The target is a transcriptional regulator from Alphaproteobacteria.

Target sequence: MEISRSQCPIATSLETIGDRWTLVLVRDLLAGKRKYSDFLDSPERITTSTLADRLNRMEQAGLVRKRAYQERPKRFEYTLTEKGEALLPTLQEICRWANHYMPETWKPPDWFMTRKPA

Starting minibinder sequence: DNSEFYEEVEELREKIEKYAAWYPDARVFLRAFRKLERELEKNPSKEAIKEFKILKKYFYKFLKYIEKEEKKQ

In silico complex, binder last:
């Protein structure tokens, strides 16, 4: 039996997206960041080792895919899968909740909050 | 004292970080600010202050560009 703590979809989803970084990286990917250095240039100051670990976990979870765009030295781009892109409405609702109860949080740009899921 | 300048530096940091969270094109300003940041601590040189003012000028020019692009919908 390979289930997590329960079959609750909230509890099950937290096994994949319940850390401090995965949804921040989904935000970055939705905003068009694709290269490793792009993610390092974020305001949250993710470390190199954490970023490498989280991108690997996200790939194994089917949230992102990587593609080589340069061979010498070999370098990768990351994009969201359909599964990863489907988190857009979830992020929008987190932003609405946070902005309502913690009004000092940054208001996301209109393009992000009005963006429609595919 | 230089408290007003340090407040200006912190205000620019927060604004650059806010835009870098959502606009990939803002990352060049975040990268430039982080390279300059250490030189702006305690007794910044005239060169560091000049670089800060140039960075601030170009960042606000970038903001005006973003504002124009978002009004074109």

All structures and binding effects described here are predicted by computation rather than measured in a laboratory.

## Round 1: E11K

The starting design is the first reference, the best binder so far. Its E11, in helix 1, has no lasting contact with the target. The complex bearing E11K is predicted to be about as tight as the reference complex. K11 also stays clear of the target, which probably explains why reversing the charge matters little. The mutation is not kept.

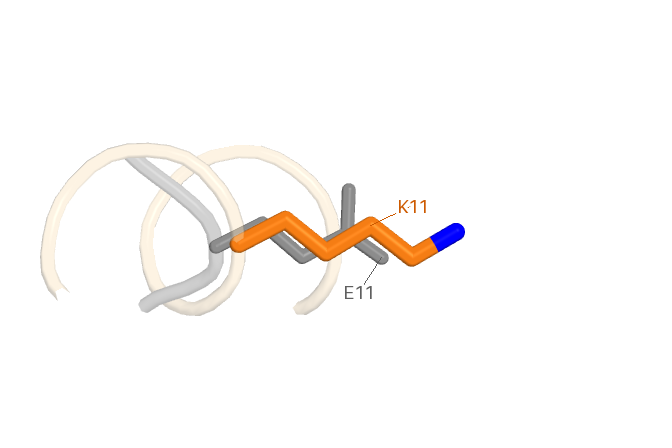
E11K, with the old side chain gray and the new one orange; target residues, blue in close-ups, are too distant to appear. Dashes in these pictures mark polar contacts in a single prediction; the description keeps to bonds found in a majority of the models.

## Round 2: A21L

Binder A21, in helix 1, rests against target P43 and W106, and its backbone hydrogen-bonds to target R27. If the binder takes on A21L, its predicted engagement is severely impaired. No reliable bound arrangement emerges. Alanine's methyl group probably fills a space too small for leucine, so A21 stays.

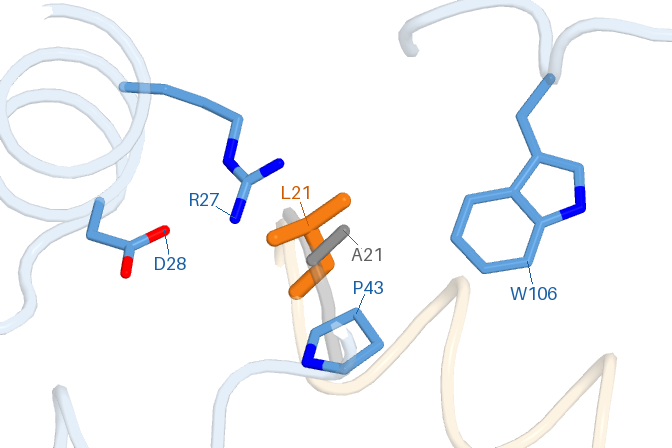
A21L beside target R27, D28, P43 and W106.

## Round 3: K18Y, A21G and W22Q

In helix 1, binder K18 lies against target W106, A21 contacts target R27, P43 and W106, and W22 nestles among target R27, P108, P109 and F112. Under K18Y, A21G and W22Q, the modelled interface becomes much weaker, and the binder cannot be placed with confidence. Glycine removes a methyl group and tends to destabilize helices, while glutamine lacks tryptophan's broad ring surface. Either could contribute, but the effects cannot be separated. The set is discarded.

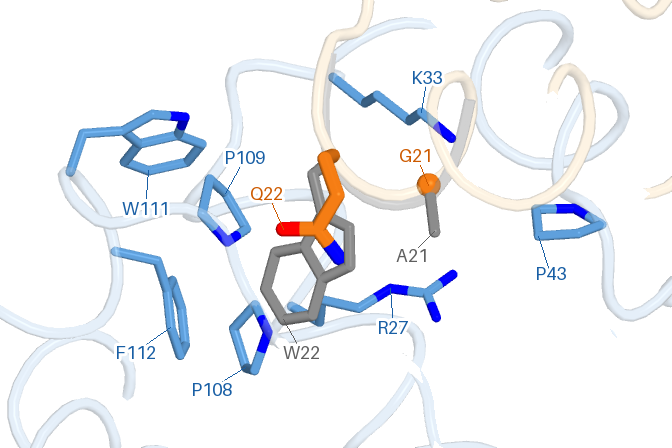
W22Q and A21G, overlaid on the earlier design's pose, near target R27, P43, P108, P109 and F112.

## Round 4: E14N

Binder E14, in helix 1, only grazes target W106. The complex bearing E14N is predicted to be tighter than the reference complex. N14 hydrogen-bonds to W106. Elsewhere, binder R34 gains a hydrogen bond to the target's P43 backbone, and binder P24 loses contact with target G32. An uncharged side chain may settle beside the tryptophan more readily than glutamate does. This variant becomes the reference.

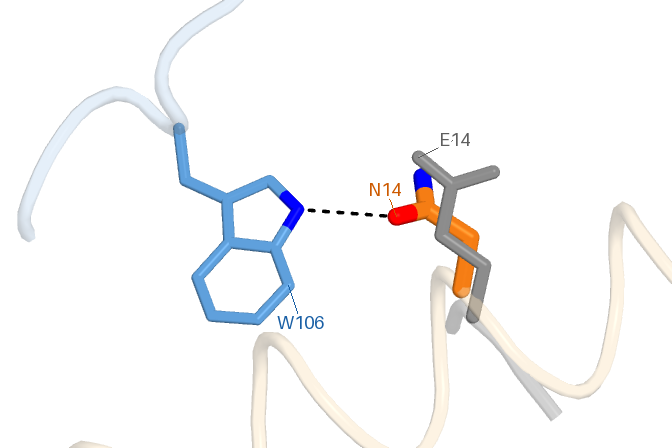
E14N beside target W106.

## Round 5: K18R

Binder K18 leans on target W106. If the binder takes on K18R, its engagement will likely be preserved. R18 meets the same tryptophan and finds no new partner, suggesting that one long, positive side chain serves as well as the other. The reference keeps K18.

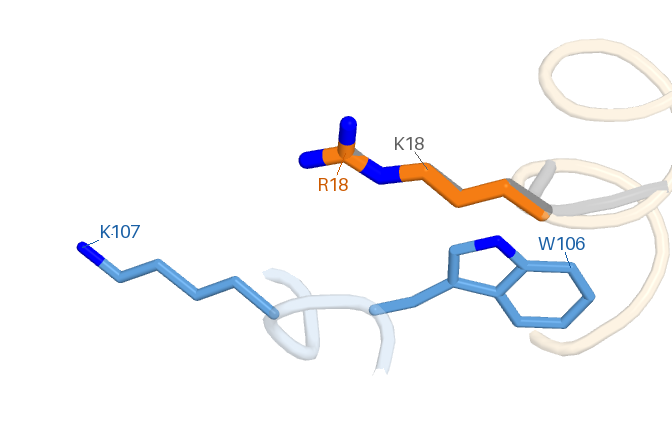
K18R beside target W106 and K107.

## Round 6: Y23M

Binder Y23, in the loop between helices 1 and 2, lies against target P109 and W111 and hydrogen-bonds to the latter. Under Y23M, the interface is expected to become much weaker. M23 holds no lasting contact, and neighboring P24 loses touch with target K33. A flexible methionine, though hydrophobic, apparently cannot replace a flat ring set against proline and tryptophan. Y23 stays.

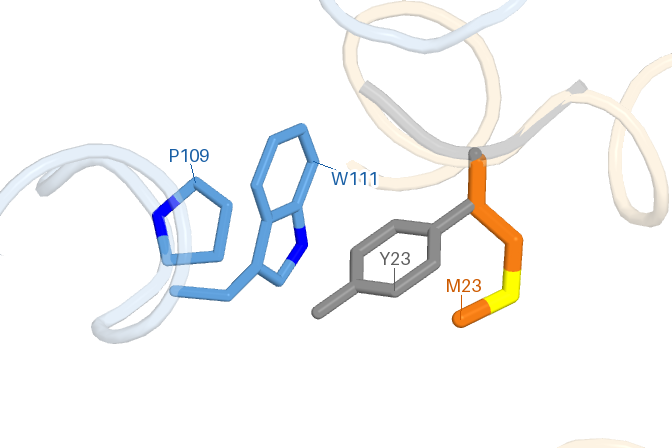
Y23M beside target P109 and W111.

## Round 7: N14Y

Binder N14 hydrogen-bonds to target W106. The complex bearing N14Y is predicted to be no different in strength from the reference complex. Y14 rests against W106, trading the hydrogen bond for surface contact. Either way of meeting the tryptophan with an uncharged residue seems adequate. N14 is retained.

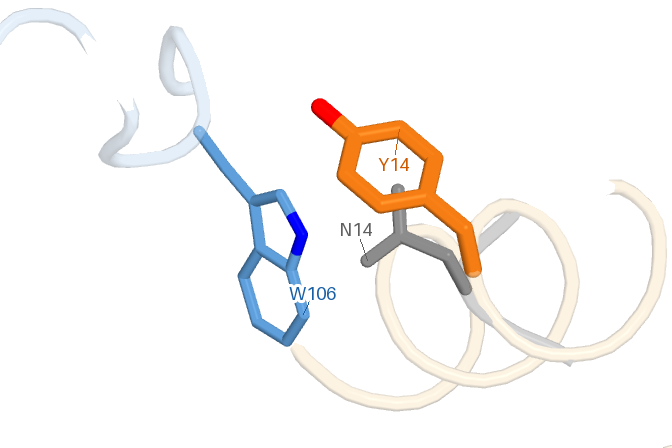
N14Y beside target W106.

## Round 8: K18Y

Binder K18, whose partner is target W106, now changes to tyrosine on its own. If the binder takes on K18Y, its engagement will likely be enhanced. Y18 lies against target W106 and K107 and hydrogen-bonds to the K107 backbone. A rigid ring with a hydroxyl group plausibly fits this loop better than lysine or arginine.

The predicted gain comes despite losing the hydrogen bonds from binder A21 to target R27 and from binder Y23 to target W111, along with the contact between binder L30 and target S42. It also suggests that the setback in round 3 arose from A21G, W22Q or both. This variant becomes the reference.

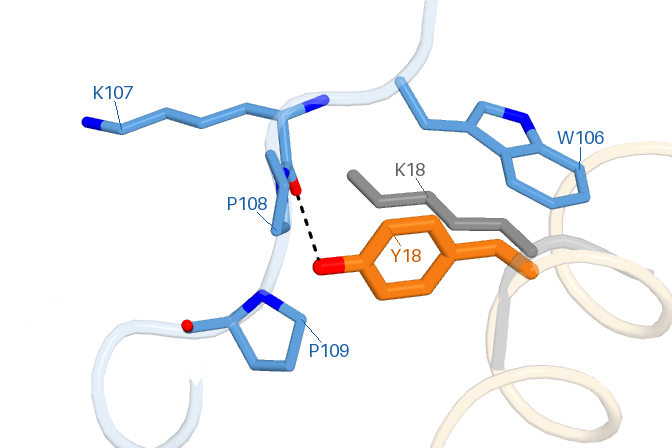
K18Y beside target W106, K107, P108 and P109.

## Round 9: Y19A, R34N and E70D

Binder Y19, in helix 1, has no regular target partner, and E70, in helix 3, just brushes target W111. Binder R34, in helix 2, hydrogen-bonds to the target's P43 backbone and lies along P43 and the like-charged R45. Under Y19A, R34N and E70D, the predicted interface becomes weaker.

N34 hydrogen-bonds to R45 but gives up arginine's other contacts. A19 remains apart from the target, D70 still skims W111, and binder Y23 regains its hydrogen bond to W111. Lost reach at position 34 is a plausible cause, although the other mutations may contribute. None is kept.

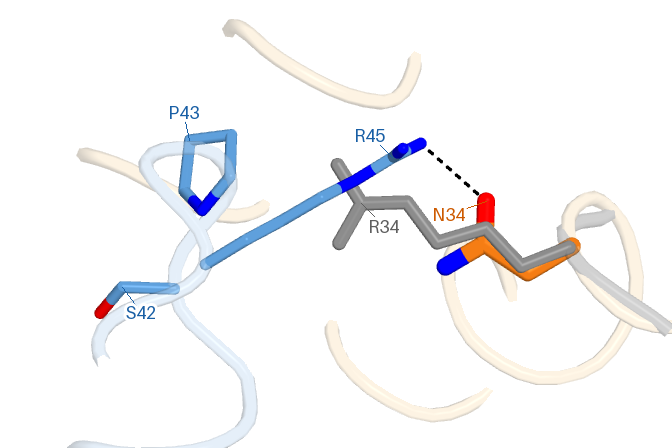
R34N beside target S42, P43 and R45.

## Round 10: E17N, Y18R and A21E

Binder E17 and A21, a turn apart in helix 1, both touch target P43 and W106, while Y18 engages target W106 and K107. The complex bearing E17N, Y18R and A21E is predicted to be far looser than the reference complex, with no dependable binding position. Glutamate may crowd position 21, as leucine seemed to, while also burying a charge. Losing the tyrosine and shortening residue 17 could add to the cost. The reference is unchanged.

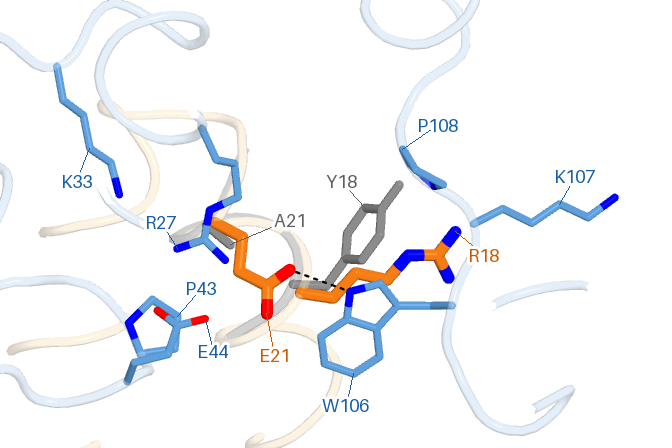
A21E and Y18R near target R27, P43, W106 and K107.

## Round 11: Y65K

Binder Y65, in helix 3, makes no sustained contact with the target. If the binder takes on Y65K, its engagement is expected to be preserved. K65 likewise finds no partner, so the position probably lies outside the interface. The mutation is not adopted.

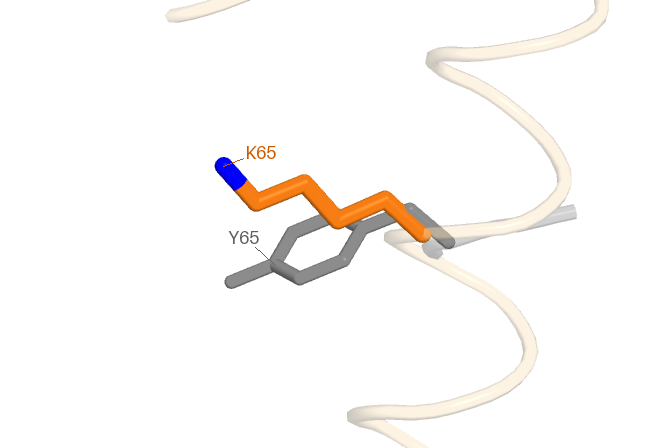
Y65K, with no target residue near enough to be drawn.

## Round 12: D1S, P24Y and K68E

Binder P24, at the start of helix 2, touches target A31 and K33. Neither D1, at the binder's N-terminus, nor K68, in helix 3, has a lasting partner. Under D1S, P24Y and K68E, the modelled interface becomes stronger.

Y24 spreads across target G32, K33 and D38, while S1 and E68 stay clear. The backbones of binder A21 and W22 hydrogen-bond to target R27 and W111, respectively, and binder L30 again meets target S42, although N14 loses its hydrogen bond to target W106. The tyrosine's reach is the likeliest explanation, but its effect is not isolated. All three mutations enter the new reference.

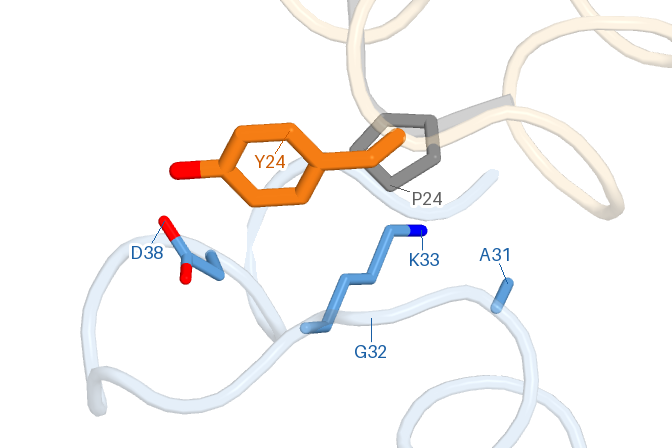
P24Y beside target A31, G32, K33 and D38.

## Round 13: Y6E

Binder Y6, early in helix 1, does not regularly touch the target. The complex bearing Y6E is likely no tighter or looser than the reference complex. E6 also has no partner, which is consistent with a position too remote to matter much. Y6 remains.

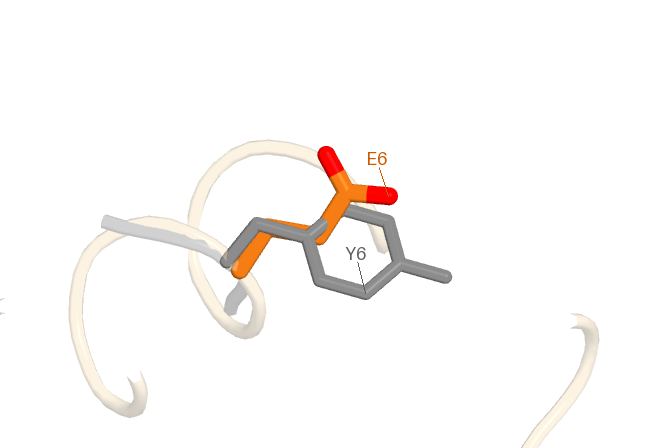
Y6E, with no target residue in drawing range.

## Round 14: R13K

Binder R13, in helix 1, forms no persistent contact with the target. If the binder takes on R13K, its engagement will likely be maintained. K13 keeps the positive charge and also stays unpaired. Binder R31 no longer presses against target D41, at no evident cost. The reference keeps R13.

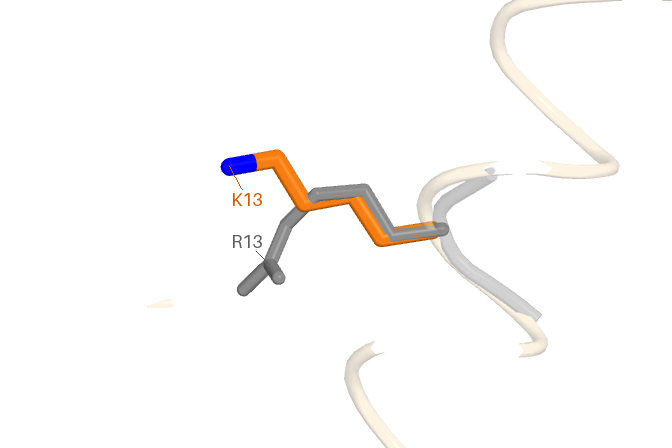
R13K, with no target residue close enough to show.

## Round 15: E37N

Binder E37, in helix 2, forms a salt bridge with target R45. Under E37N, the interface is predicted to become neither stronger nor weaker. N37 loses the bridge and gains nothing in its place. The ion pair may be worth little because water competes for both charges. E37 is retained.

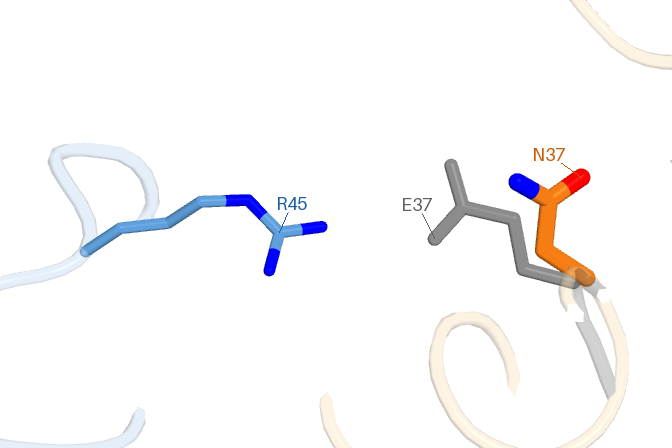
E37N beside target R45.

## Round 16: Y24N

Binder Y24 covers target G32, K33 and D38. The complex bearing Y24N is predicted to be looser than the reference complex. N24 keeps G32 and K33 but no longer reaches D38, against which binder R27 now rests. The small amide probably covers too little of this surface, so Y24 stays.

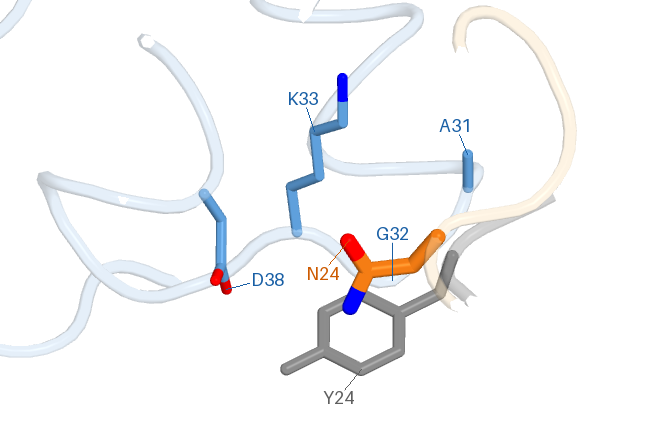
Y24N beside target A31, G32, K33 and D38.

## Round 17: Y24E

Binder Y24, with the same partners G32, K33 and D38, now changes to glutamate. If the binder takes on Y24E, its engagement will likely be impaired. E24 touches G32 and K33 but brings a negative charge near D38. Binder R27 gains surface contact with target D38 and a salt bridge to target D41, apparently without compensating. Loss of the ring could explain both this result and that for asparagine, with repulsion a possible further cost here. The mutation is discarded.

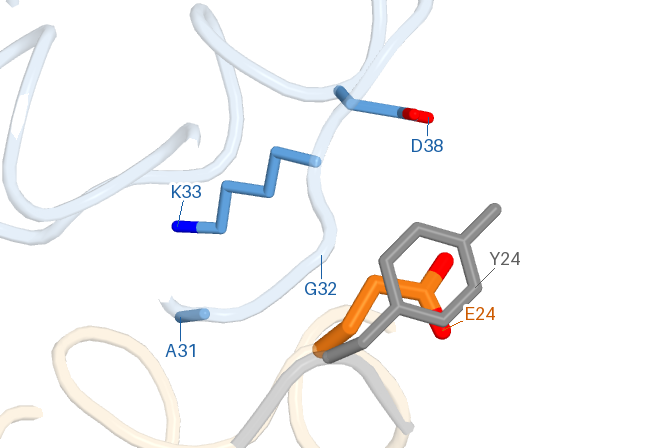
Y24E beside target A31, G32, K33 and D38.

## What the target wants

The best design is the reference from round 12, carrying D1S, E14N, K18Y, P24Y and K68E. It is predicted to bind far more strongly than the starting design, with a confidently modelled interface.

Final sequence: SNSEFYEEVEELRNKIEYYAAWYYDARVFLRAFRKLERELEKNPSKEAIKEFKILKKYFYKFLKYIEEEEKKQ

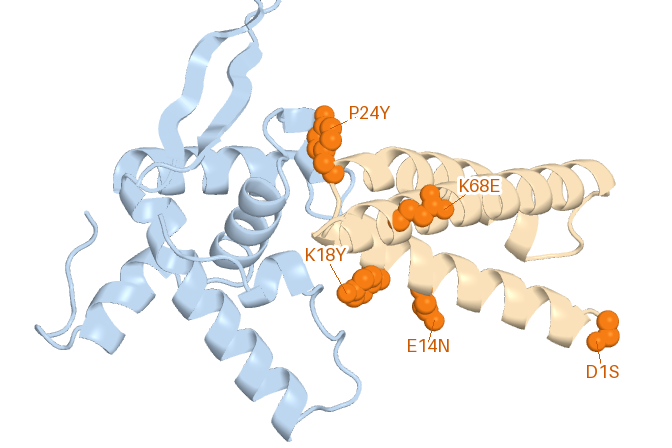
The final complex, with the target pale blue, the binder pale orange and side chains that differ from the start as orange spheres.

The predictions favor aromatic side chains around the end of binder helix 1 and the start of helix 2: Y18 for target W106 and K107, Y23 for target P109 and W111, and Y24 for target G32, K33 and D38. Binder W22, set among target R27, P108, P109 and F112, also looks important, although it is never mutated alone. Among these rings, position 21 appears to need the small methyl group of alanine. At position 14, asparagine and tyrosine serve about equally.

Along helix 2, binder R27 and R31 form salt bridges with target D38 and D41, respectively, though neither is tested. The long side chain of binder R34, which reaches the target backbone at S42 and P43, is tentatively worth keeping, whereas the salt bridge from binder E37 seems dispensable. Binder positions 6, 11, 13 and 65 tolerate the substitutions tried. The predictions argue against enlarging residue 21, giving up the ring at 23, or placing a small polar or acidic residue at 24.